Nanobody changes against a teleost longin domain-containing protein

Target, a longin domain-containing protein from teleost fish: MSLILFALVVRVRDGLPLSASTDFQHNPELQERKQQLRTISKALSLFPDRGVVKGHDLNIYFLSSEGVSYMSVCDARLPAAMAFCFLEDLRWEFTAHMDNAKVALAARPYPFLEFGM

Starting nanobody (VHH): QVQLVESGGGLVQAGGSLRLSCAASGRNFIIVSAGWFRQAPGKEREFVAAIIWSSGNTYYADSVKGRFTISRDNAKNTVYLQMNSLKPEDTAVYYCAAAVRDLDNPGAPYVEVYWGQGTQVTVSS

Co-folded model of the target and the binder:
């Protein structure tokens, strides 16, 4: 059972979703945390590059770099260092497969869906 | 760990003014940035204003520029939103948010973001 429950990759300037993990769980707390994640994703330029939004059972983690933010909802038992290691790995995979010019010019949500998690 | 408490909401007539306050309390933290968001019934929460604590630089949503002013009192760990020339469209629950660093974990390469529970602002026509 994974302690990483959801991941989202967004463009920093406007919060445009670029890729998202598949979510098979219908968990009301997860859905509320995903909504908070989306709120934060639209205002990322106002925050430092790395952050945690702590919850009771589920934390939101975000890592922003070069106009893209890598965000996740994780079980609060996951150490912060491991959550950020996951986001750094996600950044590595995304940048290895994606062109920064295509990211900057994307006009619709989820243009890189096949990237996935 | 850190708690944010909003106050100052209420009912006001269009054209009126309100001042919101958000006090941050807790142990061994410093504020890096703080801001206000709002959520009208049936709508997603949206950005209103933000302030960078060290520089004092401010940012506003287009819909509130010229009418709202964000400010801070560093000694009180408090952020304010002065809302002037209020319109019925400003009716919403207003939420404070703050990004802080935990001084008990000074090597952490990340901030912690906290939200308040909200204060209702209602602008009647």
């Amino acid at each position: 059972m994974s302690l990483i429950l959801f991941a989202l990759v967004v463009r920093v300037r406007d919060g445009l979703p670029l890729s998202a993990s598949t979510d098979f769980q219908h968990n009301p707390e997860l859905q509320e945390r995903k909504q908070q994640l989306r709120t934060i994703s639209k205002a990322l330029s106002l925050f430092p590059d790395r952050g945690v939004v702590k919850g009771h059972d589920l934390n939101i983690y975000f890592l922003s770099s070069e106009g893209v933010s890598y965000m996740s909802v994780c079980d609060a038992r996951l150490p912060a260092a491991m959550a950020f290691c996951f986001l750094e790995d996600l950044r590595w995979e995304f940048t290895a497969h994606m062109d920064n010019a295509k990211v900057a010019l994307a006009a619709r949500p989820y243009p890189f869906l096949e990237f996935g998690m | 760990q850190v708690q944010l408490v909003e106050s100052g909401g209420g009912l006001v007539q269009a054209g009126g003014s309100l001042r919101l306050s958000c006090a941050a309390s807790g142990r061994n933290f410093i504020i890096v940035s703080a801001g206000w968001f709002r959520q009208a019934p049936g709508k997603e929460r949206e950005f209103v204003a933000a302030i960078i604590w060290s520089s004092g630089n401010t940012y506003y949503a287009d819909s509130v520029k010229g009418r709202f002013t964000i400010s801070r009192d560093n000694a009180k760990n408090t952020v304010y939103l002065q809302m002037n020339s209020l319109k019925p469209e400003d009716t919403a629950v207003y939420y404070c948010a703050a990004a802080v660093r935990d001084l008990d974990n000074p090597g952490a390469p990340y901030v912690e973001v906290y939200w308040g529970q909200g204060t209702q602002v209602t602008v009647s026509s």

The site on the target combined helical residues (Q36, T39, I40, K42, A43, L46, A80, F84), a loop (F47, P48) and strand residues (R50 to K54, F62). The nanobody's CDR3 ran along the strand, making backbone hydrogen bonds to target R50 and V52, while its framework and CDR2 lay against target T39, K42, A43 and L46. Numbering is sequential along each chain, rather than by an antibody scheme. Every structure and every gain, loss or tie below was computed, not measured. The starting nanobody served as the first lead.

The Y59F, V111I, V113K mutant was predicted to bind far more weakly than the current lead. It could not be placed reliably on the target. Binder Y59 had rested on target L46, V111 on P48, and V113 among F47, V53 and F62. Putting a charged lysine in that hydrophobic cluster was a plausible cause, though the changes were not separated.

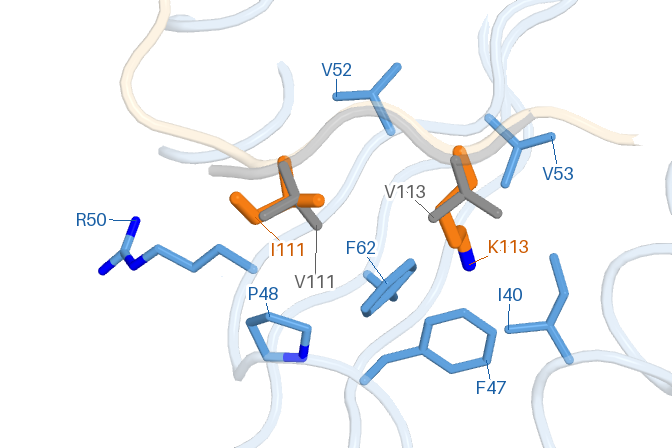
V113K and V111I laid onto the lead's pose near target F47, P48, V53 and F62, with old side chains gray, new ones orange and target residues blue. In every panel, a dashed line is a polar contact in that particular model; the description keeps to bonds found in a majority of the models.

V113Y was classed as strongly reducing predicted affinity. Again no dependable pose emerged. Tyrosine probably brought too much bulk to the space valine had filled between target F47, V53 and F62.

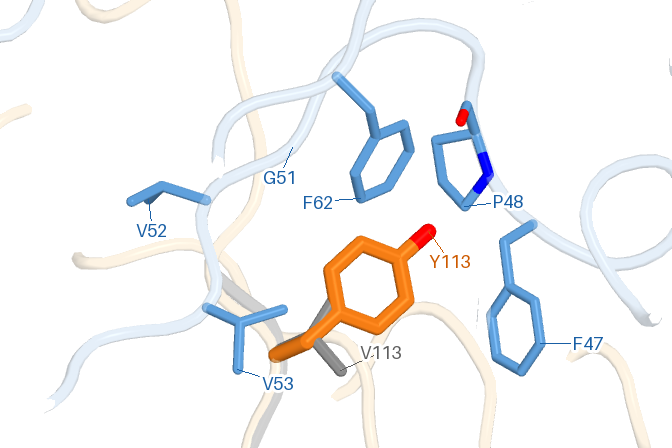
V113Y beside target F47, V53 and F62.

The mutant bearing I52Y, E112R and Y114W underperformed the current lead in prediction. In CDR2, Y52 gained packing on target L46 and a hydrogen bond to the target F47 backbone. However, R112 replaced a salt bridge to target K54 with a like charge, and binder E44 lost its bridge to target K42. Position 114 made no lasting contact before or after. The electrostatic losses may have outweighed the new packing.

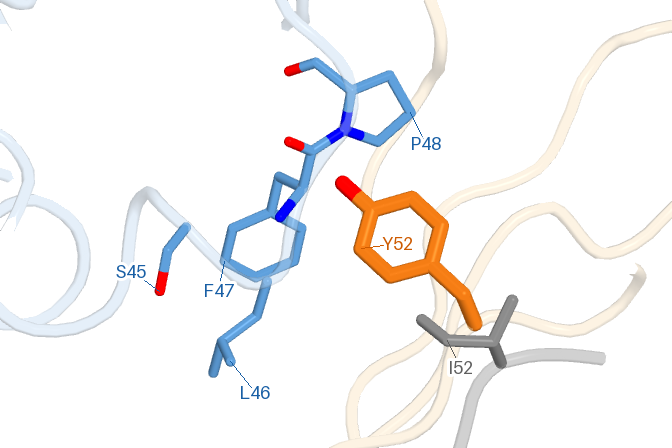
I52Y beside target L46 and F47.

E112Q was flagged as a predicted affinity loss. Glutamine kept glutamate's size but only grazed target V52 and K54, suggesting that the charge pairing with K54 had been useful.

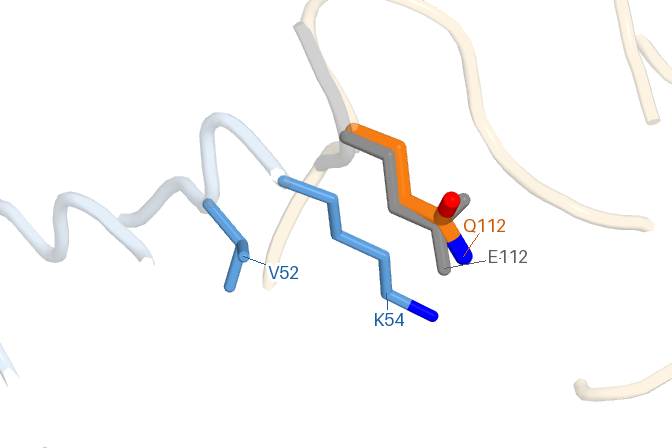
E112Q with target V52 and K54.

The A99Q mutant was modelled as a much weaker binder than the current lead. No trustworthy complex was obtained. Alanine in CDR3 had sat against target F47, where a long polar side chain may have lacked room.

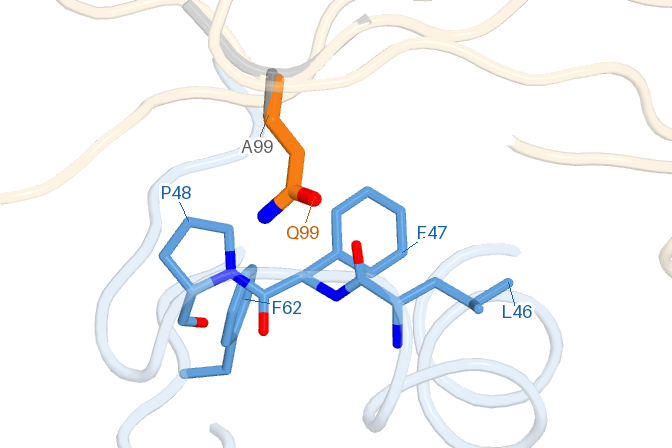
A99Q laid onto the lead's pose near target L46, F47 and P48.

Y59I, Y110S and V111I together fell in the strongly affinity-reducing class of predictions. The mutant had no convincing pose. Binder Y110 had spanned target R50, V52, A80 and F84, a surface serine could hardly cover, but the changes facing target L46 and P48 may also have contributed.

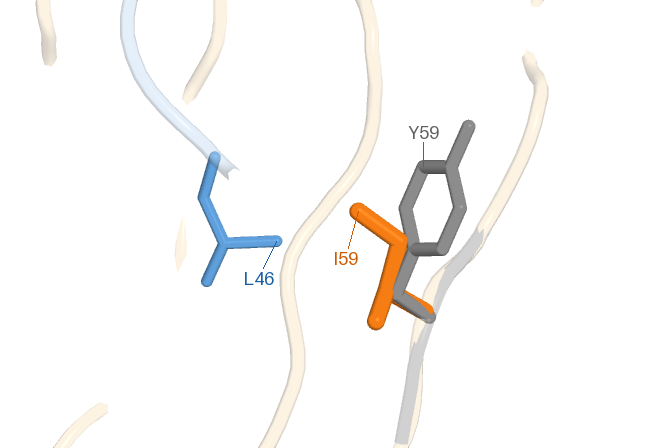
Y59I laid onto the lead's pose beside target L46.

The mutant bearing P109D was predicted to outperform the current lead. Proline in CDR3 had only packed against target R50. Aspartate kept that contact and added a salt bridge to the arginine, the likely source of the gain. This became the current lead.

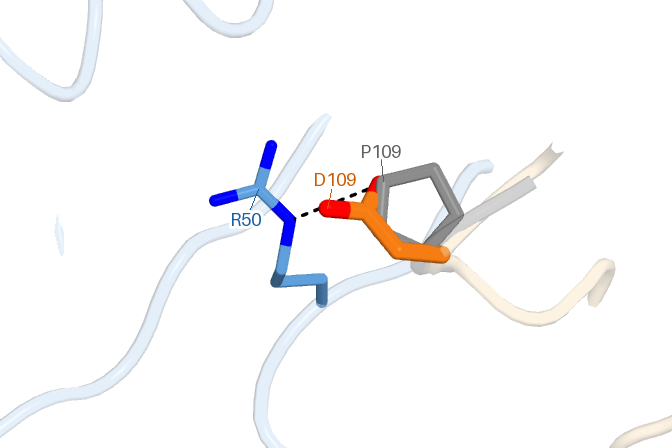
P109D beside target R50.

D109E, Y110L and V113W were flagged as a large predicted loss. The complex could not be modelled with confidence. The changes lengthened the acid facing target R50, removed the ring covering A80 and F84, and put a very large residue against target F47, V53 and F62. Their shares of the loss were unresolved.

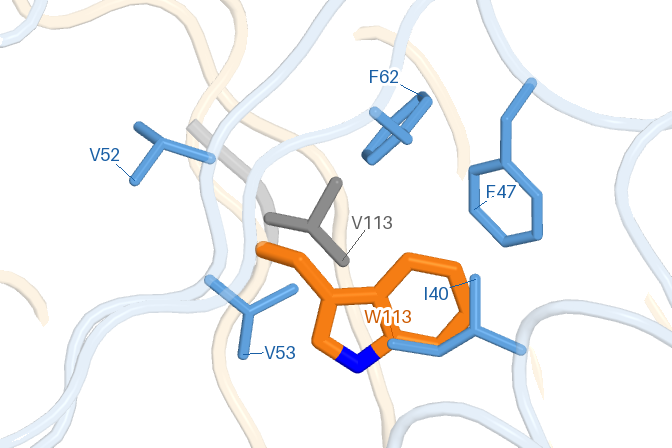
V113W with target I40, F47, V53 and F62.

The A50R, E112Y, V113W mutant was expected to bind far more weakly than the current lead. Here tryptophan found a place, keeping valine's contacts and reaching target I40 and A43, and binder R50 hydrogen-bonded to the target L46 backbone. Y112 lay on target V52 and K54 but could not form the salt bridge. The added contacts did not explain the result, though the lost bridge and crowding at 113 might have.

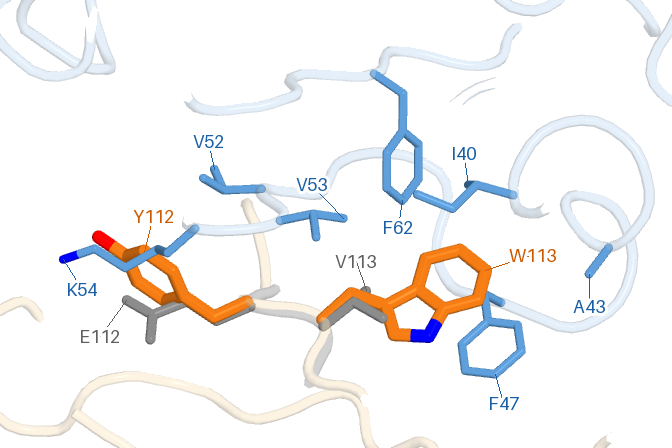
V113W and E112Y with target I40, A43, F47, V53 and K54.

S33R, A50I and V111E were classed as roughly neutral for predicted affinity. R33 in CDR1 reached target F47 and P48, and I50 stayed on target L46. E111 kept valine's packing on P48 and its backbone bonds to target R50 and V52, so this position seemed to accept a charge. Small gains and losses elsewhere may have cancelled. The changes were not kept.

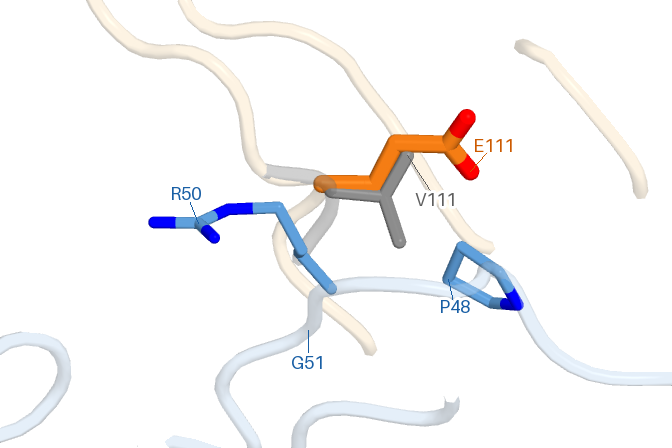
V111E near target P48, R50 and G51.

The mutant bearing A99P, E112D and V113I did better than the current lead in prediction. P99 touched target P48 as well as F47, and I113 kept all of valine's contacts with a slightly larger hydrophobic side chain. The shorter D112 lost the bridge to target K54, and binder W115 left target T39. Better packing around the target loop may have covered those costs. All three changes were carried forward.

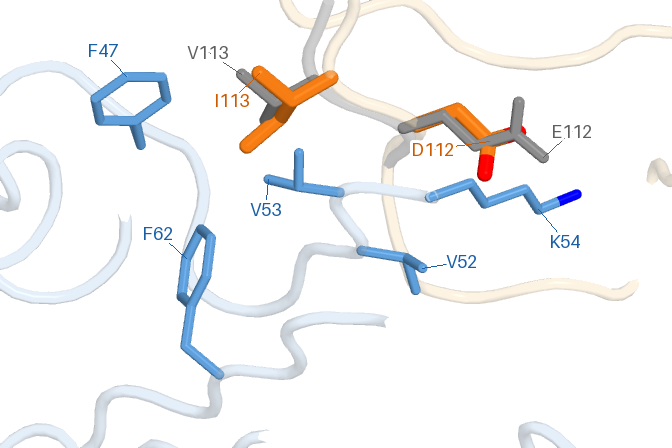
V113I and E112D with target F47, V53, K54 and F62.

N57S, P99T and G107D drew a flag for a large predicted loss. Positions 57 and 107 had no stable target contact in either form, while T99 scarcely reached target F47 and no longer packed on P48. The pose moved, separating binder A50 and Y59 from target L46, and binder F37 from target T39.

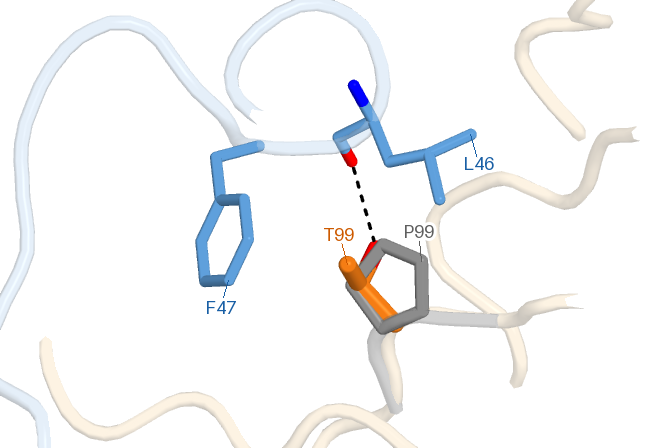
P99T near target L46 and F47, with the previous binder laid onto the new pose.

The P99Y, V111Q, I113V mutant was a far weaker predicted binder than the current lead. It yielded no reliable pose. Valine at 113 had worked earlier and 111 had accepted glutamate, so the likeliest problem was a large ring at 99, against target F47 and P48.

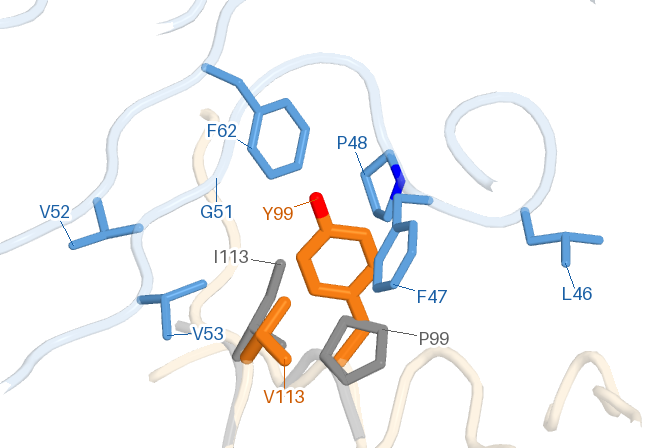
I113V and P99Y laid onto the lead's pose near target F47, P48, V53 and F62.

P99T alone was classed as sharply lowering predicted affinity. Threonine packed on target L46 and F47 and hydrogen-bonded to the L46 backbone, but gave up P48, while binder A50 lost target L46. In this background the new bond apparently could not replace proline's fit against the loop.

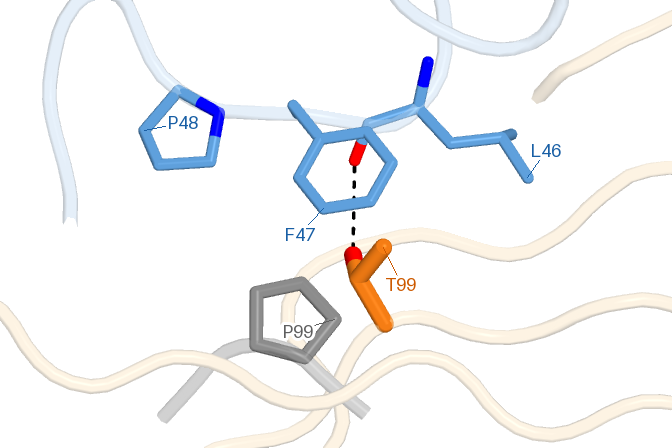
P99T with target L46, F47 and P48.

The mutant bearing G107D was predicted to perform much like the current lead. Neither residue at this CDR3 position engaged the target consistently, so the added charge presumably had no partner. It was not kept.

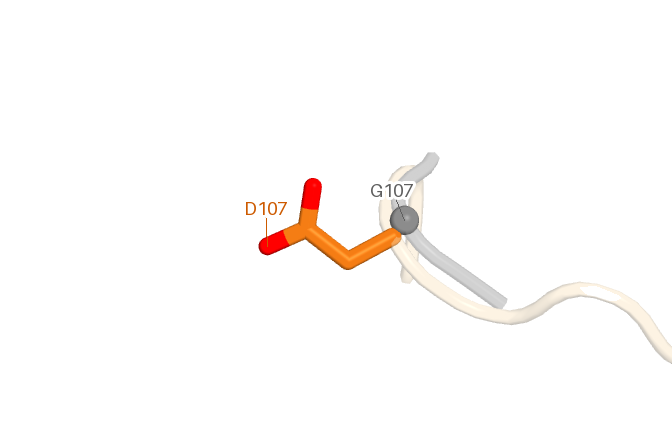
G107D, with no target residue close enough to be drawn.

Y59I, R101W and D109I were flagged as a predicted affinity loss. I59 still touched target L46, although binder A50 no longer did, and position 101 stayed out of steady contact. I109 packed on target R50 without the salt bridge, a loss consistent with the earlier benefit of aspartate.

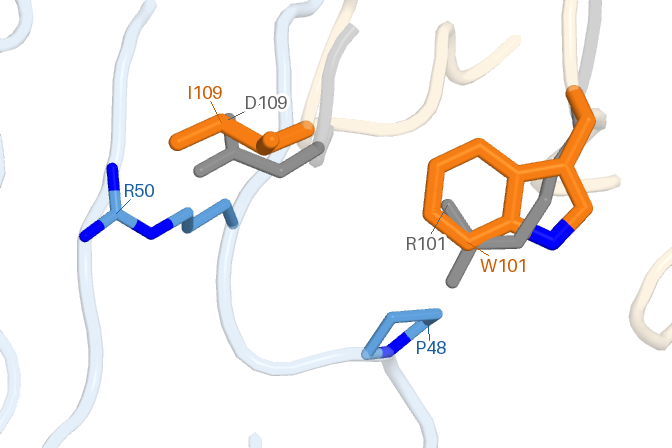
D109I and R101W near target P48 and R50.

The P99T, V111K, D112E mutant was predicted to bind more strongly than the current lead. E112 restored the bridge to target K54, and K111 kept the packing on P48 and both backbone partners. T99 now rested on target P48, and binder I113 additionally reached P48 and G51, although binder A50 lost target L46. Since P99T alone had been very costly, its effect seemed to depend on its CDR3 neighbors. All three changes were kept.

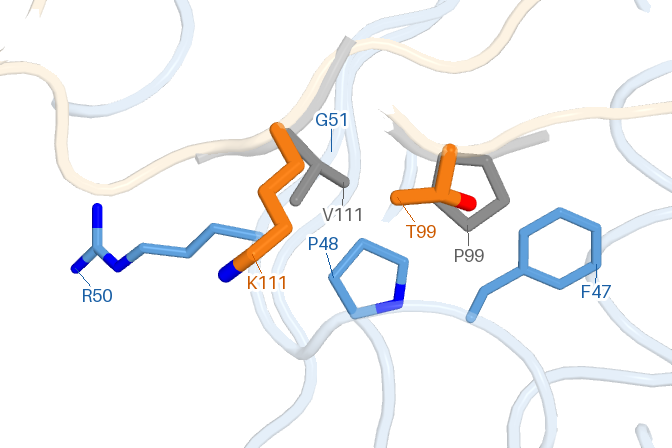
V111K and P99T with target F47, P48, R50 and G51.

That mutant was the best design overall, with a confidently modelled interface and far better predicted binding than the start. Its net changes were A99T, P109D, V111K and V113I.

Final nanobody: QVQLVESGGGLVQAGGSLRLSCAASGRNFIIVSAGWFRQAPGKEREFVAAIIWSSGNTYYADSVKGRFTISRDNAKNTVYLQMNSLKPEDTAVYYCAATVRDLDNPGADYKEIYWGQGTQVTVSS

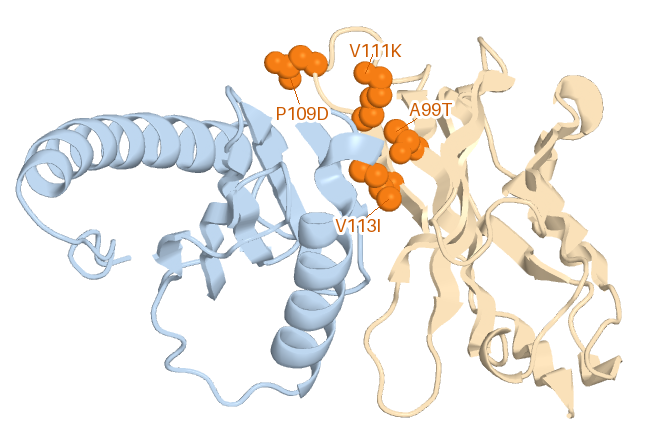
The final complex, with the target pale blue, the nanobody pale orange and side chains that differ from the start as orange spheres.

The predictions favored a CDR3 paired backbone to backbone with target R50 and V52, with acids at both ends: aspartate at 109 for target R50 and glutamate at 112 for K54. They favored valine or isoleucine at 113, against target F47, V53 and F62, and compact residues at 99, with threonine working only in the final combination. Position 111 accepted either charge. Binder Y110 on target A80 and F84 was retained in every lead, as were F37, E44, R45, F47 and Y59 along the target helix, though none was tested alone. The predictions argued against lysine or aromatics at 113, long or bulky residues at 99, smaller replacements for Y110, and neutral or positive residues facing target K54.